Designing a nanobody against the copper chaperone PCu(A)C

This site on PCu(A)C from Ahrensia marina posed a mixed chemical problem. Acidic and basic side chains lay among small nonpolar groups on strands and loops, and a binder would have to repay the cost of stripping water from any charges it covered. No affinity experiments support this account; all structures and outcomes are predictions.

Target sequence (possibly a single domain): MSVAEDMIQSGRVQVQSSWARASVGTMRPTAAYMTLQNTGDQPIVVSAIESEISGKISMHQTVVNAEGISTMRPLKSIDLAPGEKFEFAPGNHHIMIMELKKALVKDKKFSLKLVFEDKSEKIVEVPVLGMGARSLGEK

Starting nanobody: EVQLVESGGGLVQPGGSLRLSCVGSGRIFSDYKVGWYRQAPGQEPEFLARINDDDYAVYADSVKGRFTISRDLAKSTVYLQMDYLKPEDTAVYYCNARDIFTGKAAWGQGTQVTVSS

Numbering is sequential along each chain, not by an antibody scheme. A script chose the substitutions, and each round was compared with the template, the best design so far. Substitutions were always in the binder, and the contact partners named are the target's.

Round 1. The substitutions were R to H at position 50, D to S at 53 and V to M at 58 in CDR2, plus G to R at 103 in CDR3. R50 had lain against D79 and formed a salt bridge with E84, D53 had paired with R73, V58 had contacted E84, and G103 had grazed K76. Predicted affinity decreased sharply. No reliable pose emerged, possibly because the charge pairs were removed.

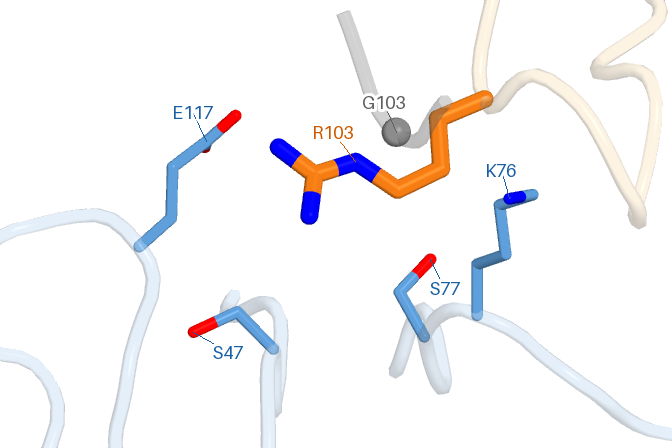
G to R at 103, with the old side chain gray, the new orange, and target S47, K76, S77 and E117 blue. The close-ups each come from a single predicted structure, whose polar contacts are dashed; a bond that most other predictions lack is treated as absent in the text.

Round 2. R became N at position 50, and F became W at 101 in CDR3. R50 had paired with E84, while F101 had only brushed K76. The predicted effect was strongly negative, and the binding position was uncertain. Short, neutral asparagine probably could not replace arginine beside the acids.

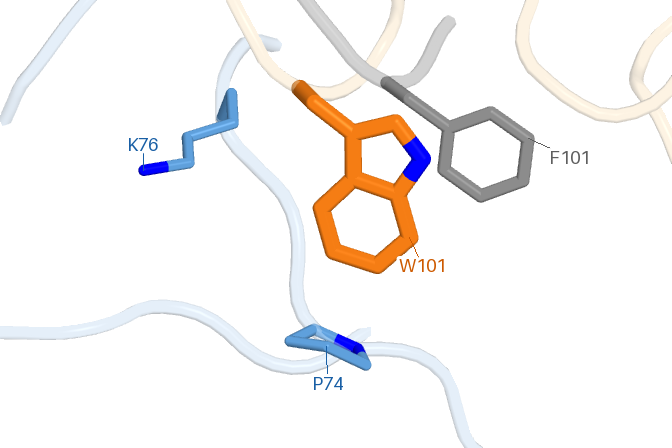
F to W at 101, near target P74 and K76.

Round 3. R to H at position 50 accompanied I to Q at 100. R50 had met D79 and E84; I100, in CDR3, had skimmed R73 and K76. The pair was computed to be very unfavorable. No dependable complex formed, perhaps because histidine is shorter than arginine and mostly uncharged.

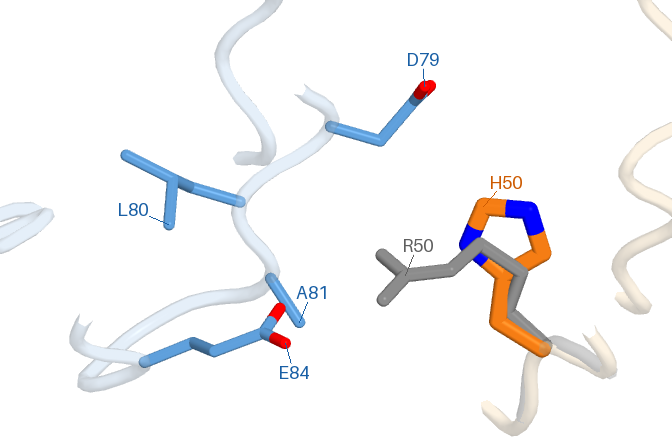
R to H at 50, overlaid on the template pose near target D79 and E84.

Round 4. F became L at position 29 in CDR1, and V became Y at 58. F29 had made no lasting contact, and V58 had rested on E84. Predicted affinity increased greatly, and this became the template. L29 remained uninvolved, whereas Y58 covered A81 as well as E84, suggesting that the broad ring suited this surface. Nearby, the binder's K33 traded its D79 salt bridge for one with E84 and hydrogen-bonded to the D79 backbone. R50 now paired with D79, and D53 lost R73. Neither substitution was tested alone.

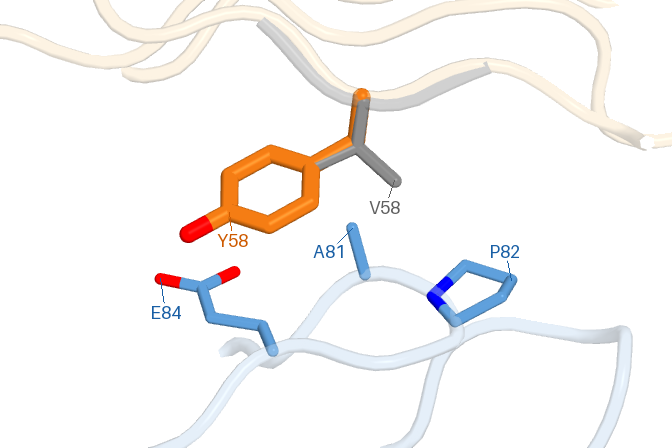
V to Y at 58, with the old binder overlaid on the new pose near target A81, P82 and E84.

Round 5. The substitutions were A to I at position 57, Y to I at 58, I to G at 100 and F to W at 101. A57 had lacked steady contacts, Y58 had covered A81 and E84, and I100 had grazed L75 and S77. In this template, F101 had nestled against R73 and L75, with a main-chain hydrogen bond to K76. The set was expected to hurt badly. The pose was unresolved; disturbing both aromatic contacts was a plausible cause.

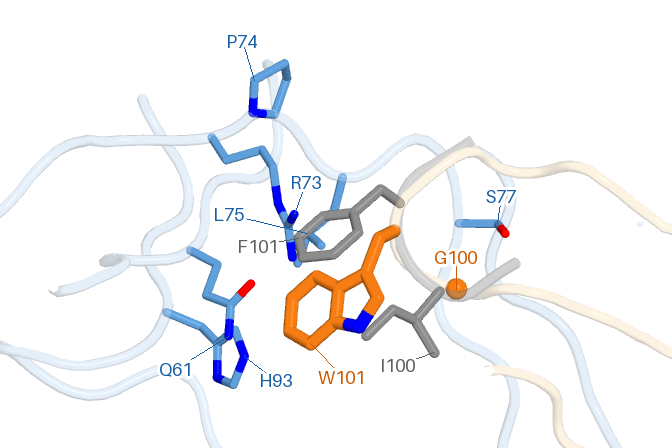
F to W at 101 and I to G at 100, near target R73, L75 and S77.

Round 6. R became Q at position 50, N became H at 52, I became L at 100, and G became L at 103. R50 had engaged D79 and A81, N52 had hydrogen-bonded to E84, and I100 and G103 had lain loosely by S77. Predicted affinity decreased steeply, with no credible pose. Glutamine could not preserve the D79 salt bridge, which may have contributed.

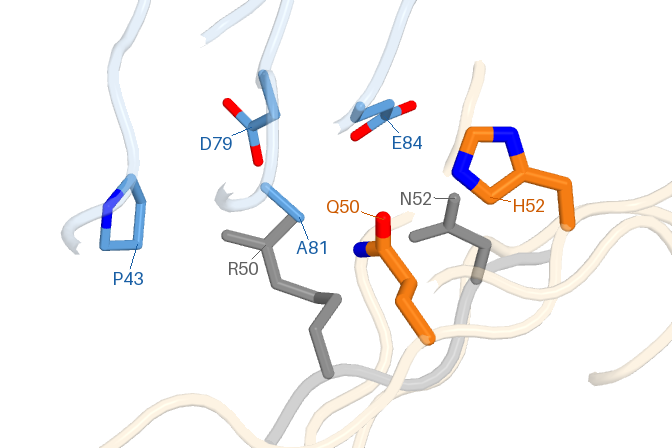
R to Q at 50 and N to H at 52, near target D79, A81 and E84.

Round 7. F to Y at position 101 came with T to V at 102. F101 had contacted R73, L75 and the K76 backbone, and T102 had brushed K76. The predicted effect was negative. Y101 kept those contacts and added a hydrogen bond to Q61, while V102 still grazed K76. The contacts did not explain the decline.

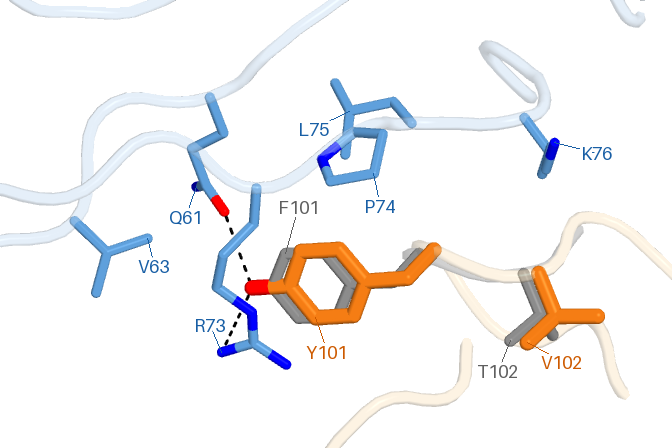
F to Y at 101 and T to V at 102, near target Q61, R73, L75 and K76.

Round 8. R became Y at position 50 and M at 98. R50 had paired with D79; R98, in CDR3, had rested on V45 and D79 while forming salt bridges with D79 and E117. The changes were computed to be highly unfavorable. No trustworthy pose remained, probably because neutral side chains left these acids uncompensated.

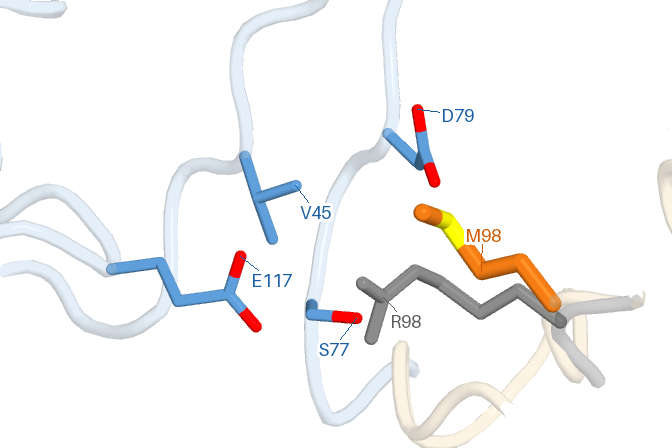
R to M at 98, overlaid on the template pose near target V45, D79 and E117.

Round 9. The substitutions were Y to I at position 58, R to Y at 98, I to L at 100 and F to K at 101. Y58 had covered A81 and E84, R98 had bridged D79 and E117, I100 had skimmed L75 and S77, and F101 had leaned on R73 and L75. Predicted affinity decreased greatly, and placement was uncertain. Besides the lost charge pairing, lysine near R73 may have been repelled.

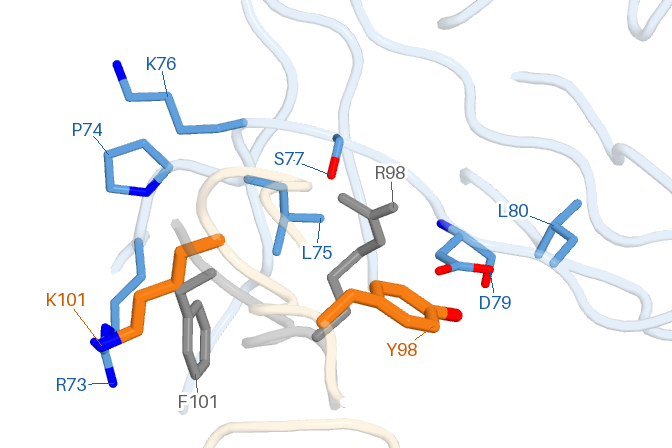
R to Y at 98 and F to K at 101, overlaid on the template pose near target R73, L75 and D79.

Round 10. Within CDR3, D became H at position 99, I became V at 100, G became S at 103, and A became L at 105. D99 and A105 had lacked steady contacts; I100 had grazed L75 and S77, and G103 had grazed K76 and S77. The predicted effect was positive, making this the template. S103 hydrogen-bonded to S77, including its backbone, and the binder's F101 gained packing against V63. V100 lightly touched Q61, L75 and S77, while H99 and L105 stayed uninvolved. The small hydroxyl side chain may have secured the loop, though no substitution was isolated.

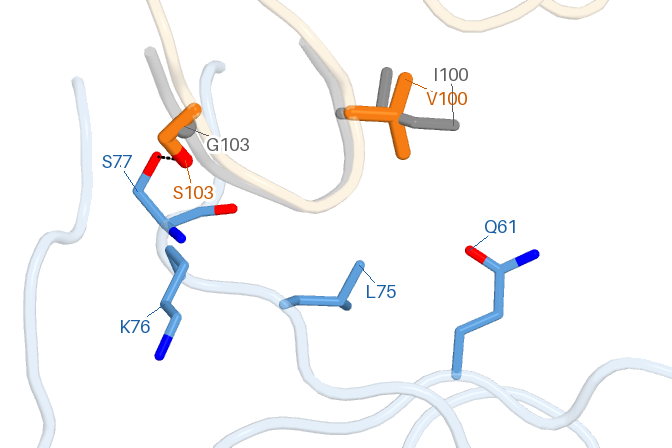
G to S at 103 and I to V at 100, near target Q61, L75, K76 and S77.

Round 11. N to F at position 52 accompanied Y to G at 58. N52 had hydrogen-bonded to E84, and Y58 had covered E84 and A81. The pair was expected to hurt severely. No convincing pose appeared, plausibly because E84 lost both a polar partner and its aromatic cover.

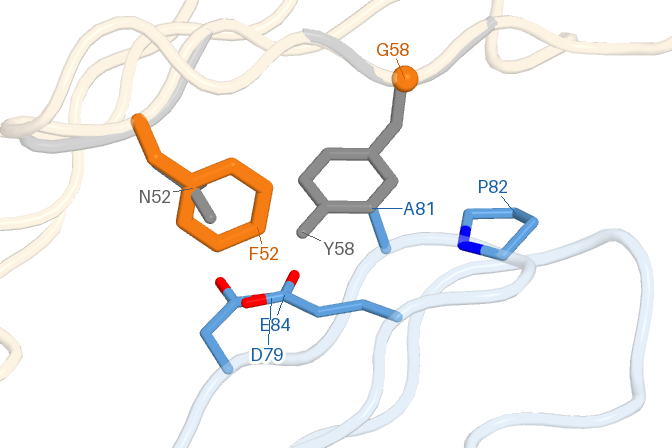
N to F at 52 and Y to G at 58, overlaid on the template pose near target A81 and E84.

Round 12. R became E at position 50, Y became R at 58, F became Y at 101, and S reverted to G at 103. R50 had paired with D79, Y58 had covered A81 and E84, F101 had packed against Q61, V63, R73 and L75, and S103 had bonded to S77. The predicted effect was strongly negative, leaving the pose undetermined. Glutamate facing D79 probably introduced repulsion.

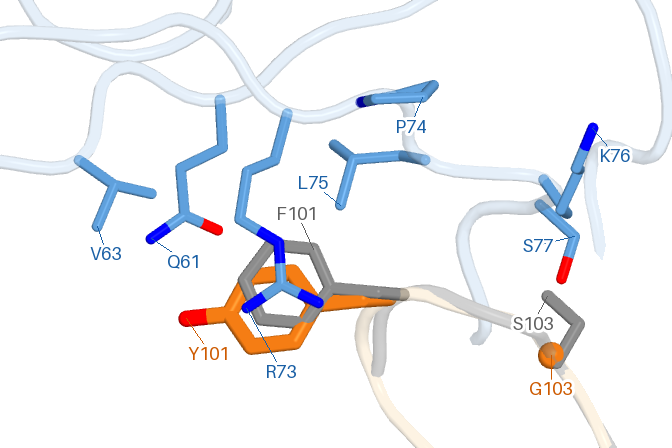
F to Y at 101 and S to G at 103, overlaid on the template pose near target V63, L75 and S77.

Round 13. The substitutions were K to Q at position 33, N to D at 52, Y to L at 58 and T to I at 102. K33, N52 and Y58 had all met E84, K33 had also held the D79 backbone, and T102 had brushed K76. Predicted affinity decreased sharply. No reliable complex resulted, perhaps because E84 lost a positive neighbor and gained a negative one.

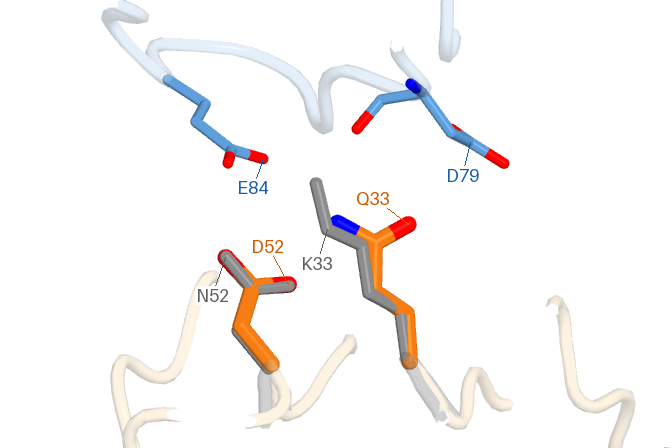
K to Q at 33 and N to D at 52, overlaid on the template pose near target D79 and E84.

Round 14. R became G at position 98, and V became S at 100. R98 had bridged D79 and E117, whereas V100 had only skimmed Q61, L75 and S77. This was computed to be very unfavorable, with no settled pose. Losing the arginine seemed the likelier cause, given its closer contacts.

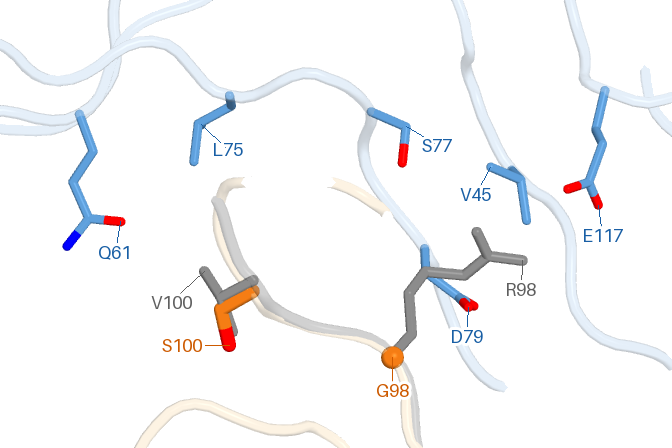
R to G at 98 and V to S at 100, overlaid on the template pose near target L75, D79 and E117.

Round 15. R to L at position 98 came with F to W at 101. R98 had paired with D79 and E117, and F101 had occupied the patch around V63 and L75. The pair was expected to hurt greatly, and the pose was again uncertain. Leucine offered no charge, and tryptophan may have been too bulky.

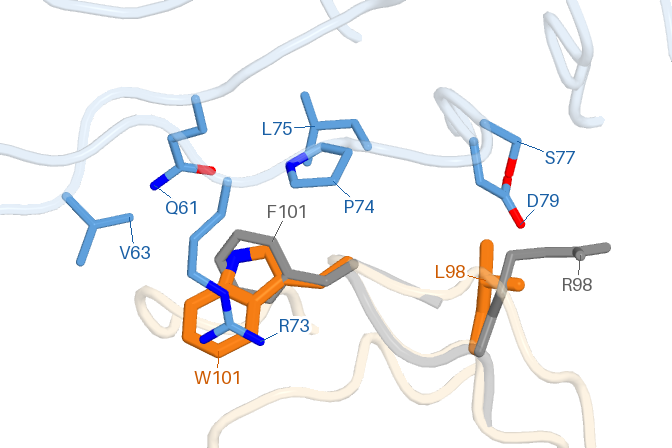
F to W at 101 and R to L at 98, overlaid on the template pose near target V63, L75 and D79.

Round 16. N became R at position 52, Y became L at 58, R became S at 98, and F became Y at 101. N52 and Y58 had met E84, R98 had bridged D79 and E117, and F101 had packed against Q61, V63, R73 and L75. Predicted affinity decreased steeply. R52 bonded to the K85 backbone, L58 lay on G83 and E84, and S98 hydrogen-bonded to D79. Y101 bonded to R73 but left Q61 and V63. The binder's T102 gained a backbone hydrogen bond with S77, while its framework Y37 and F47 lost P43. The new hydrogen bonds apparently could not offset the lost salt bridges and packing.

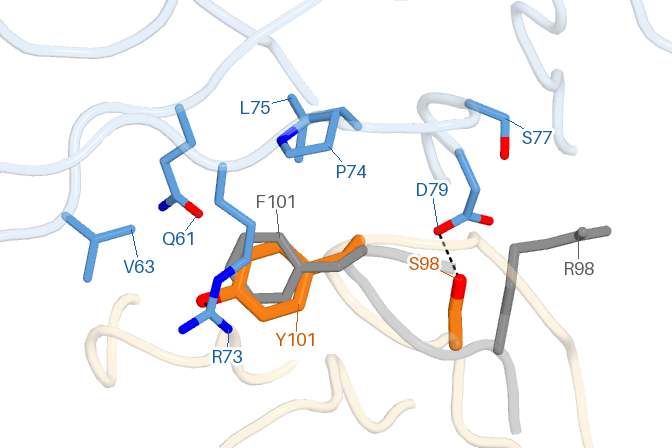
F to Y at 101 and R to S at 98, near target R73, L75 and D79.

Round 17. R became G at position 50, and F became L at 101. R50 had engaged D79 and A81, and F101 had covered the patch around V63 and L75. The predicted effect was strongly negative. No dependable pose emerged, plausibly because a salt bridge and an aromatic surface disappeared together.

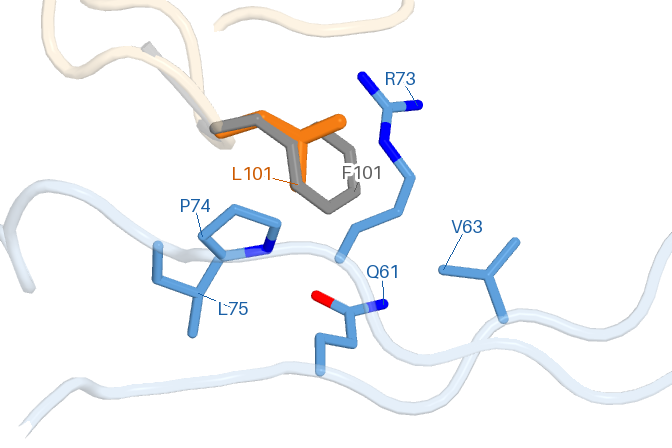
F to L at 101, overlaid on the template pose near target Q61, V63, R73 and L75.

The best design came from round 10. It carried L29 and Y58 from round 4, together with H99, V100, S103 and L105. Its predicted affinity was far above that of the start, and its interface was modelled with confidence.

Final nanobody: EVQLVESGGGLVQPGGSLRLSCVGSGRILSDYKVGWYRQAPGQEPEFLARINDDDYAYYADSVKGRFTISRDLAKSTVYLQMDYLKPEDTAVYYCNARHVFTSKLAWGQGTQVTVSS

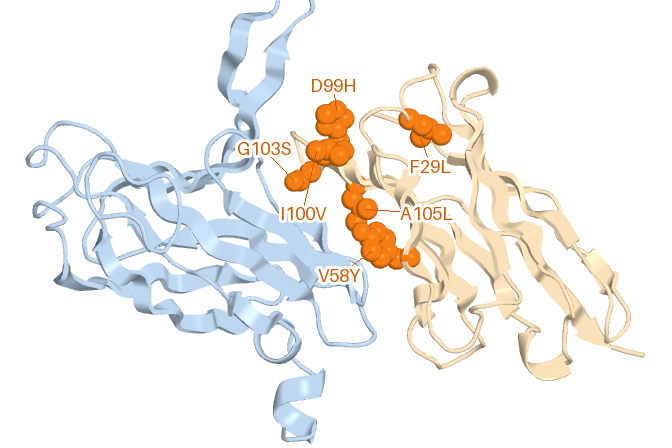
The final complex, with the target pale blue, the binder pale orange, and side chains differing from the start as orange spheres.

For this target, the predictions favored long, positive side chains facing the acids: binder R50 at D79, R98 at D79 and E117, and K33 at E84. They also favored aromatic packing, with binder Y58 over A81 and E84, F101 against Q61, V63, R73 and L75, framework Y37 on P43, and F47 on P43, A81 and P82. Small polar groups completed the interface, binder N52 bonding to E84 and S103 to S77.

Substitutions always came in groups, so individual contributions remained inferences. Even so, every variant that replaced R50, R98 or F101 was predicted to be worse. The predictions argued against removing positive charge from the acidic patch, adding acids beside it, or trading established packing and salt bridges for extra hydrogen bonds.